# Side-chain substitutions in a minibinder against a DNA-binding protein

The target was a DNA-binding protein, or possibly one domain of it.

Target sequence: MTGPAEEPFIAAVKPLVDAMGGEMLPPDEAGLEDVVLSWEGADVVAVRLPQLADSLDHILAAMERRQGRPLADLDRRTKQEVVRALEARGAFAVRHGVETVASALGVSRFTVYNYLNREKGT

The binder was a helical miniprotein of 66 residues.

Starting sequence: SNKEKAEKLELAIEALMQFRSKLIKQLEEKEKTGTASPGYRAFRKRIIAMLGKHIERLKKEKAKLQ

Backbone model:
Amino acid sequence: MTGPAEEPFIAAVKPLVDAMGGEMLPPDEAGLEDVVLSWEGADVVAVRLPQLADSLDHILAAMERRQGRPLADLDRRTKQEVVRALEARGAFAVRHGVETVASALGVSRFTVYNYLNREKGT
Amino acid sequence: SNKEKAEKLELAIEALMQFRSKLIKQLEEKEKTGTASPGYRAFRKRIIAMLGKHIERLKKEKAKLQ
């Protein structure tokens, strides 16, 4: 079953999978979104890519579609509402979430923190 | 030997080409059905490009062994 090429095959892919934040798993455990890699007619390994950054970017893009314009073009009051909605959805528990939201809104991280703290300070 | 190094590079190239090809097909399918979020698309395009560059580097490395 396992041929001599399987270990070099996995060794070729693994460093790149690790660099992109993915994981390797047995091919028979692969889900619909996982990538199964085969060699000489046998499934060797499956790759699962990370979902976390995609989820925040997805949420931001959905908000832009609902607003009908880039989030950066929103007025200050509306930007504050976007930050509150994102906080409620856990956006700021995500690694680099504050930086990502600040970039999308066209404001500094300081401004995002201010929007979050104003809600609490009253 | 150069022969052994070339065989390892060919296997790596084929593995990475397969990986890249399947990622392209997944992205195309999601775009076709309208289910590719902008974040999903951006991340997957970046990964596809990175694999392409790495494949080209390996092809050049293999060519030096001939």

The site on the target comprised a helical face (P8, F9, V13, L16, V17, M20), strand residues (V35 to W39, V47) and nearby loops bearing E33, L49 and P50. All structures and outcomes described here were computed, and none was tested experimentally. Each step altered the parent, the best design up to that point.

## Step 1: F19L, Q26E, F43M, I47L

In the binder's first helix, F19 lay against target V13, V17, M20, V35, L37 and V47, and Q26 hydrogen-bonded to the backbone of target E33. In its second helix, F43 touched target P50 and I47 touched target M20.

With these substitutions in place, the binder was predicted to underperform the parent by far. No reliable pose emerged, so the cause could not be traced.

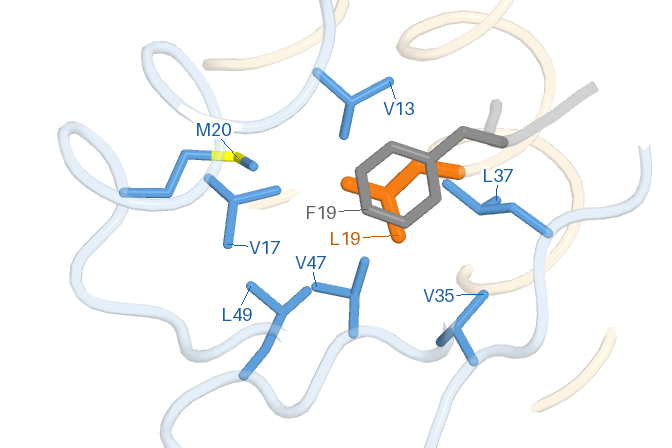
F19L beside target V17, M20, V35, L37 and V47, with the old side chain gray, the new one orange and the target's residues blue. Here and below, any dashes link polar atoms that lie close in one sampled model; the text counts only contacts that most of the models share.

## Step 2: L11I

Binder L11, in the first helix, rested on target P8, F9 and W39.

L11I was predicted to make the binder bind better, and the variant became the parent. Isoleucine kept these partners and added target A5, while binder K8 came to touch target P8. Branching nearer the backbone probably fitted this nonpolar patch more closely.

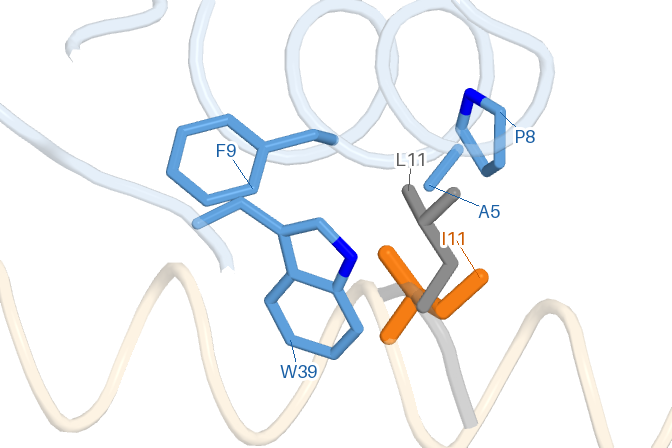
L11I with target A5, P8, F9 and W39.

## Step 3: P38A, F43I

In the second helix, binder P38 grazed target D57, and F43 lay on target P50 and L52.

Against the parent, the variant was predicted to bind more weakly. A38 had no stable partner, and I43 touched target A53 instead of the ring's former partners. Aromatic rings stack well on proline, so losing that pairing may have contributed.

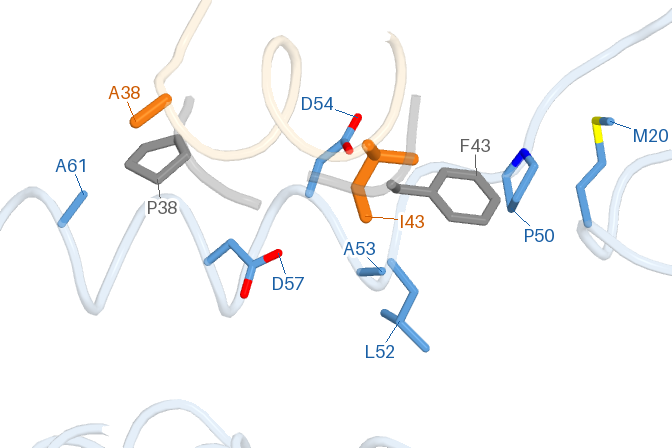
F43I and P38A near target P50, L52, A53 and D57.

## Step 4: K8D, E14K

Binder K8 touched target P8, and E14, further along the first helix, lay on target W39.

The variant was predicted to bind more strongly than the parent, and both substitutions were retained. Each new residue kept the same partner and the net charge was unchanged, so the contacts did not explain the gain.

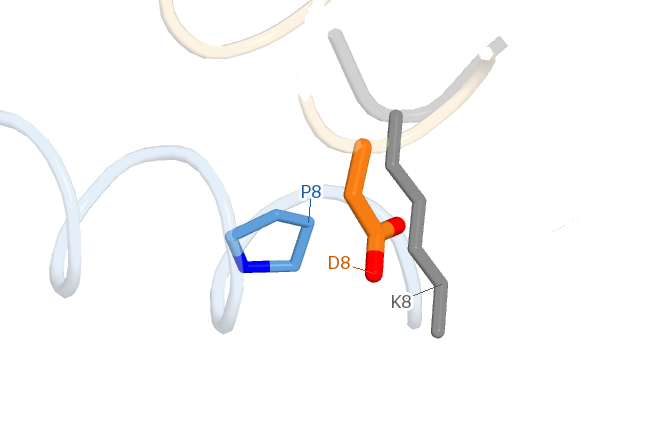
K8D beside target P8.

## Step 5: K22V, K30H, I47F, M50H

Binder K22 touched target V35 and hydrogen-bonded to the backbone of V36, while K30 formed a salt bridge with target E33. Binder I47 and M50 contacted target M20 and L16, respectively.

With these substitutions, the binder underperformed the parent in the prediction. The pose shifted, V22 kept only V35, the salt bridge became a hydrogen bond, and H50 scarcely reached target L16. F47 spread over target L16, M20 and L49, but binder F19 lost M20, suggesting that the added ring crowded it.

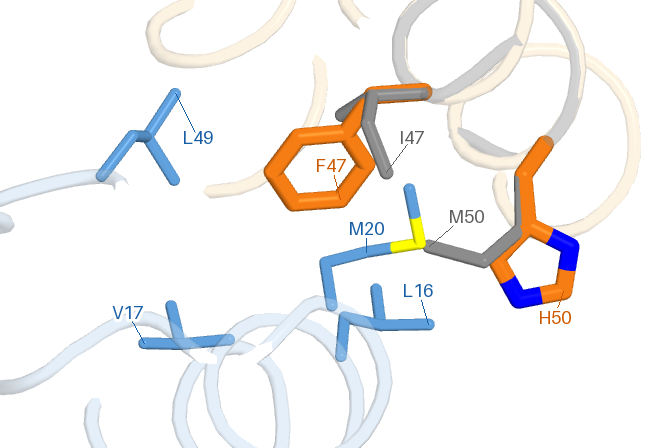
I47F and M50H near target L16, M20 and L49, with the old binder laid onto the new pose.

## Step 6: K22I

This substitution addressed only binder K22, with its contact to target V35 and its hydrogen bond to the V36 backbone.

K22I made no appreciable difference to predicted binding and was not retained. Isoleucine still touched V35 but lost the hydrogen bond. That bond may have been worth little, or better nonpolar packing may have offset it.

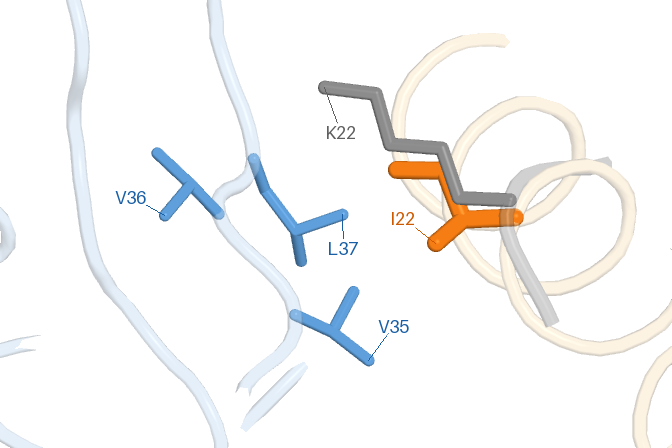
K22I beside target V35, V36 and L37.

## Step 7: A15P, F19Y, Q26D, R44Y

Binder A15 sat against target F9, and F19 occupied the hydrophobic patch around target M20 and L37. Binder Q26 bonded to the target's E33 backbone, and R44 lay on target L49.

Relative to the parent, predicted binding was far weaker, with no dependable pose. Proline lacks the amide hydrogen that a helix needs, making A15P a plausible but unproven cause.

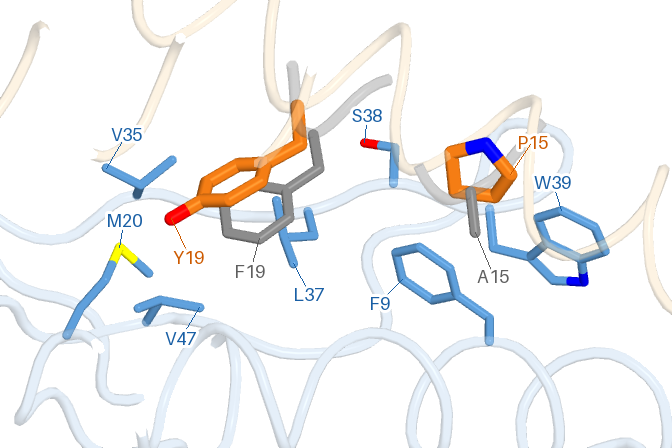
F19Y and A15P with target F9, M20, V35, L37 and V47.

## Step 8: I11F

Binder I11 contacted target A5, P8, F9 and W39.

The I11F variant was predicted to bind far less strongly than the parent. The ring touched only P8 and W39, and binder D8 lost target P8. Since leucine had served and isoleucine had done better, the patch apparently required a compact shape as well as hydrophobicity.

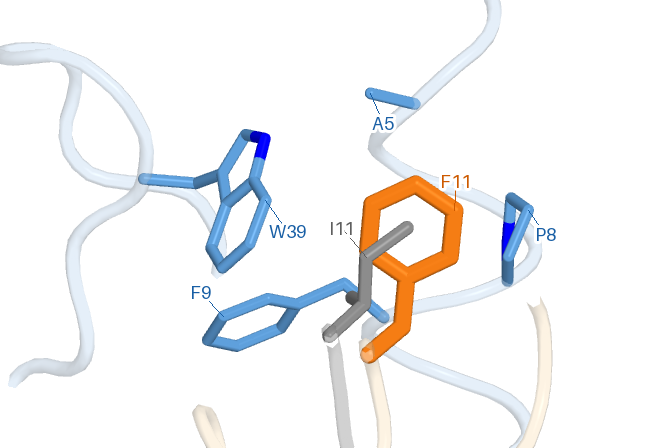
I11F with target A5, P8, F9 and W39.

## Step 9: F19V

The ring of binder F19 bridged the target's helix (V17, M20) and strands (V35, L37, V47).

With F19V in place, the binder was predicted to fall far short of the parent. Valine retained only L37, the pose moved, and binder D8, I11 and L16 each lost a contact. The short side chain probably could not span the patch and hold the first helix in position.

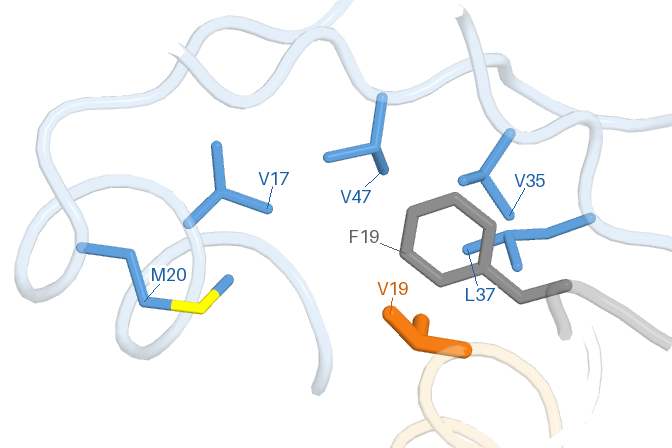
F19V with target V17, M20, V35, L37 and V47.

## Step 10: K14F, Q18V, F19I, P38I

Binder K14 lay on target W39, and Q18 touched target L37 while hydrogen-bonding to the S38 backbone. Binder F19 occupied its hydrophobic patch, and P38 contacted target L60, A61 and E64.

These substitutions made predicted binding far worse, and no trustworthy pose was found. Both the ring at position 19 and the hydrogen-bonding amide at position 18 had been removed, and either loss could have mattered.

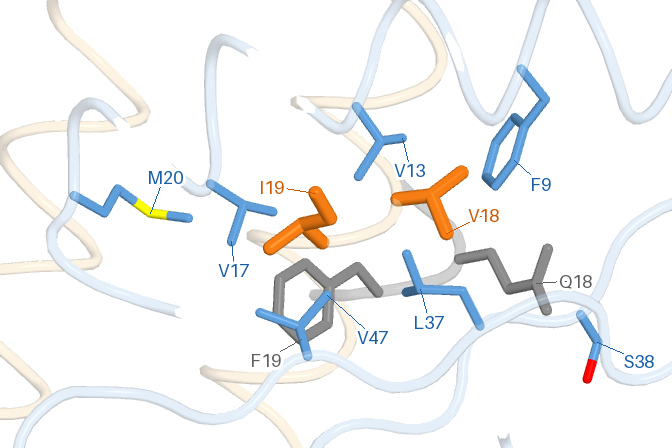
F19I and Q18V near target V17, M20, L37, S38 and V47.

## Step 11: D8E, A15G, F19Y, L51M

Binder D8 touched target P8, A15 touched target F9, and F19 lay between the target's helix and strands. Binder L51 only brushed target L16.

Beside the parent, the variant was predicted to bind far more weakly. M51 settled on target L16, but E8 lost its partner, G15 merely grazed F9 and V13, and Y19 lost V17. A hydroxyl in a nonpolar patch and a flexible glycine in a helix were both possible liabilities.

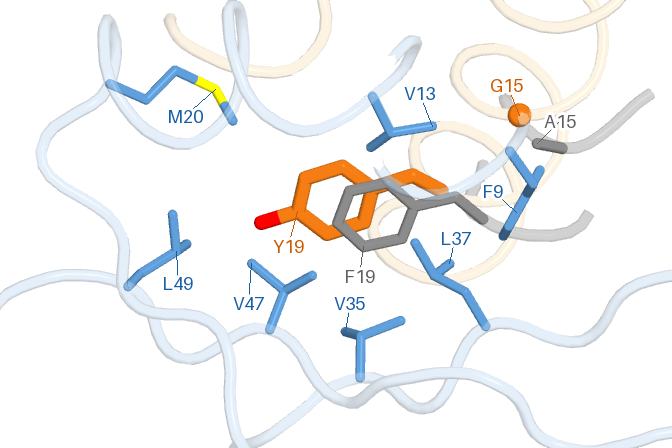
F19Y and A15G with target F9, V13, M20, L37 and V47.

## Step 12: A6I, A12G, S21A, G39A

Binder A6 and S21 had no lasting target contacts, and binder A12 grazed the target's A12. The backbone of binder G39, in the second helix, hydrogen-bonded to target D57.

The variant was predicted to bind more strongly than the parent and replaced it. I6 and A21 still lacked partners, G12 brushed target P8 and A12, and A39 gave up the hydrogen bond for a faint contact with target T100. These contacts did not account for the gain. Alanine at positions 21 and 39 may have stabilized the helices, although neither was tested alone.

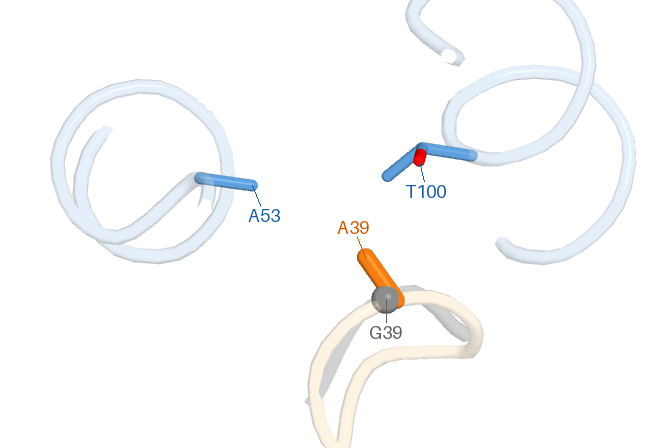
G39A near target A53 and T100, with the old binder laid onto the new pose.

## Step 13: K22F

Binder K22 still touched target V35 and bonded to the V36 backbone.

With K22F in place, the binder was predicted to underperform the parent. The ring kept V35 without the hydrogen bond, and binder Q18 gained contact with target S38. Isoleucine had lost the same bond at no evident cost, so the ring's bulk or shape was the likelier problem.

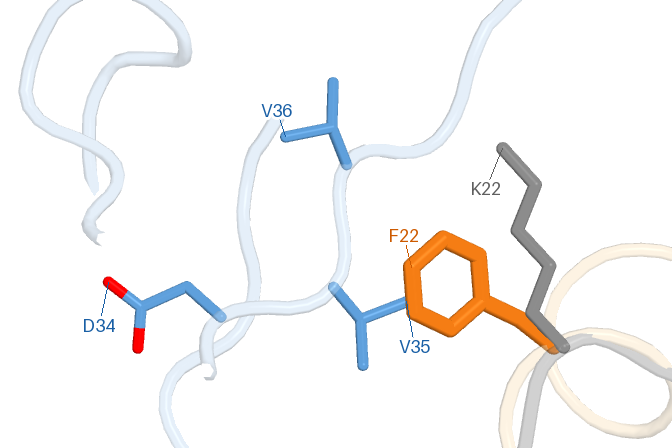
K22F beside target D34, V35 and V36, with the old binder laid onto the new pose.

## Step 14: I11T, L16Q, K30M, F43H

Binder I11 covered target A5, P8, F9 and W39, and binder L16 met target V13 and L16. Binder K30 paired with target E33, and F43 lay on target P50 and L52.

Together the substitutions made predicted binding far worse. The pose shifted, T11 lost A5 and P8, Q16 lost V13, and the salt bridge vanished, although H43 hydrogen-bonded to the P50 backbone. Placing polar groups against nonpolar surfaces probably contributed.

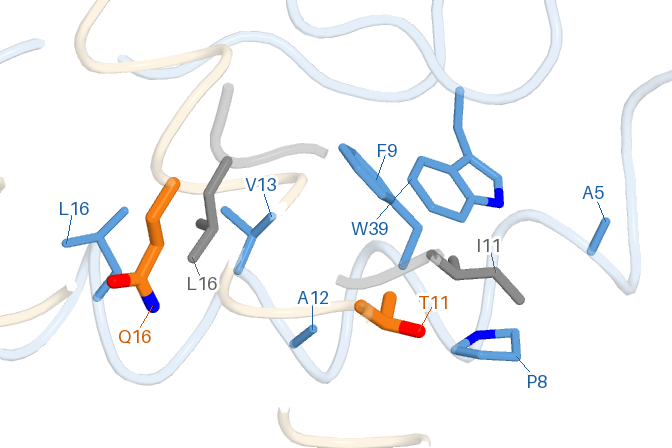
I11T and L16Q with target A5, P8, F9, V13, L16 and W39.

## Step 15: L16Y, Q18F, F43L, R44L

Binder L16 touched target V13 and L16, and Q18 engaged target L37 and the S38 backbone. Binder F43 rested on target P50 and L52, and R44 on target L49.

Compared with the parent, the variant was predicted to bind far more weakly. No credible pose was obtained, though the new rings at positions 16 and 18 may have been too large for the interface.

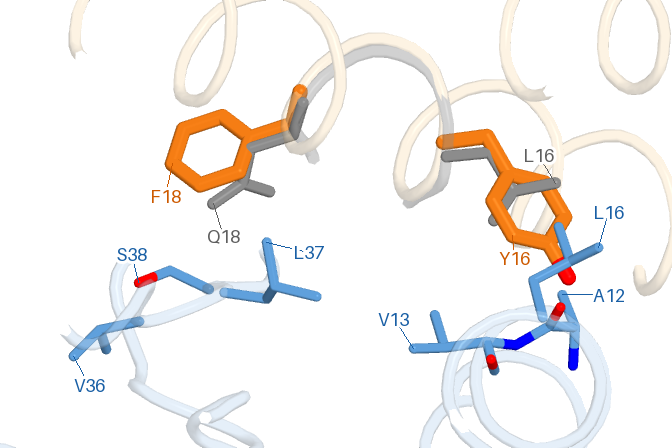
L16Y and Q18F near target V13, L16, L37 and S38, with the variant laid onto the earlier design's pose.

## Step 16: L16V, S37G, R44Y, L51V

Binder L16 contacted target V13 and L16, and binder L51 also touched target L16. The binder's loop residue S37 hydrogen-bonded to target D57, and R44 lay on target L49.

The variant was predicted to bind about as strongly as the parent and was not adopted. Both valines still reached target L16, and Y44 kept L49. G37 lost the hydrogen bond, while binder F19 gained target V13. These positions appeared tolerant, although gains and losses could have cancelled.

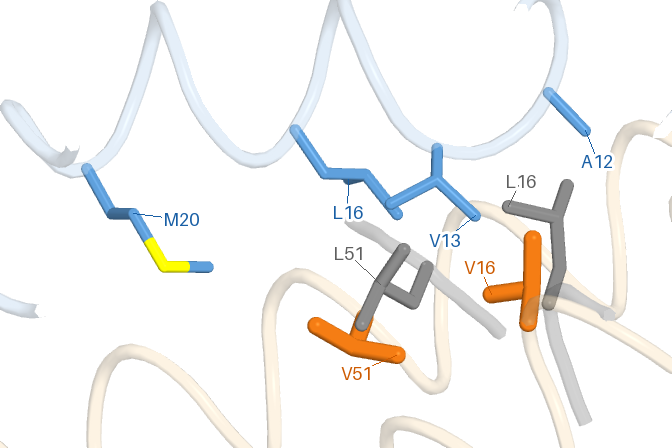
L16V and L51V with target A12, V13, L16 and M20.

## Step 17: F19L, H54R

Binder F19 spanned target V17, M20, V35, L37 and V47, and binder H54 touched target L16.

With both substitutions in place, the binder was predicted to do far worse than the parent. R54 kept its partner, but L19 reached only the strand residues, and the pose shifted. As with valine, an aliphatic side chain seemed unable to bridge to the target's helix, although H54R may have shared the blame.

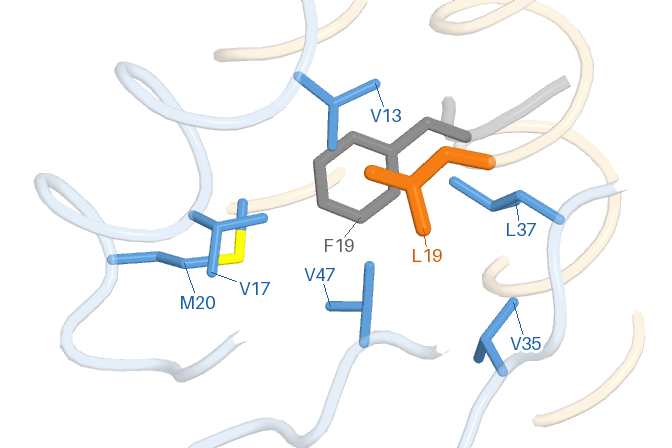
F19L with target V17, M20, V35, L37 and V47.

## The resulting design

The best design came from step 12 and carried A6I, K8D, L11I, A12G, E14K, S21A and G39A. It was predicted to bind far better than the starting design, with a confidently modelled interface.

Final sequence: SNKEKIEDLEIGIKALMQFRAKLIKQLEEKEKTGTASPAYRAFRKRIIAMLGKHIERLKKEKAKLQ

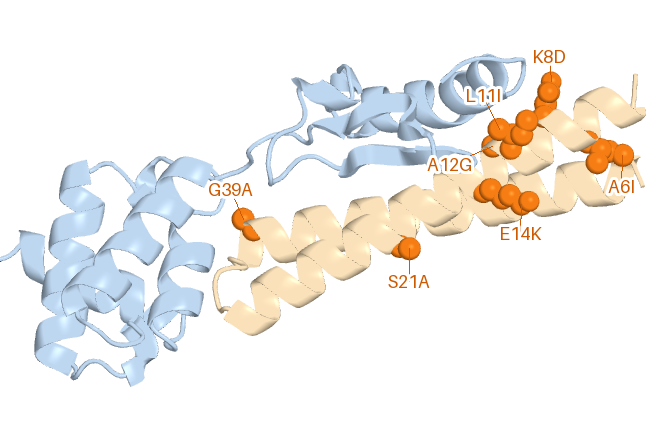
The final complex, with the target pale blue, the binder pale orange and the side chains that differ from the start as orange spheres.

## What the target wants from a binder

The predictions favored a largely nonpolar interface built on two positions of the binder's first helix. Position 19 called for phenylalanine, bridging target V17 and M20 to V35, L37 and V47. Every variant that replaced it fared far worse, although only valine was tested alone. Position 11 called for a compact aliphatic side chain against target A5, P8, F9 and W39, with isoleucine preferred to leucine and phenylalanine strongly disfavored.

Evidence elsewhere came mostly from combined substitutions. It favored a small alanine at binder position 15, modest aliphatic residues at 16 and 47, and phenylalanine at 43 against target P50. Binder Q18, Q26 and K30 supplied polar contacts to the target's S38 backbone and to E33, though their individual worth was unknown. Position 22 accepted lysine or isoleucine.

The predictions argued against shrinking the side chain at position 19 or placing phenylalanine at 11 or 22. More tentatively, they disfavored polar groups on the nonpolar patches and proline within the first helix.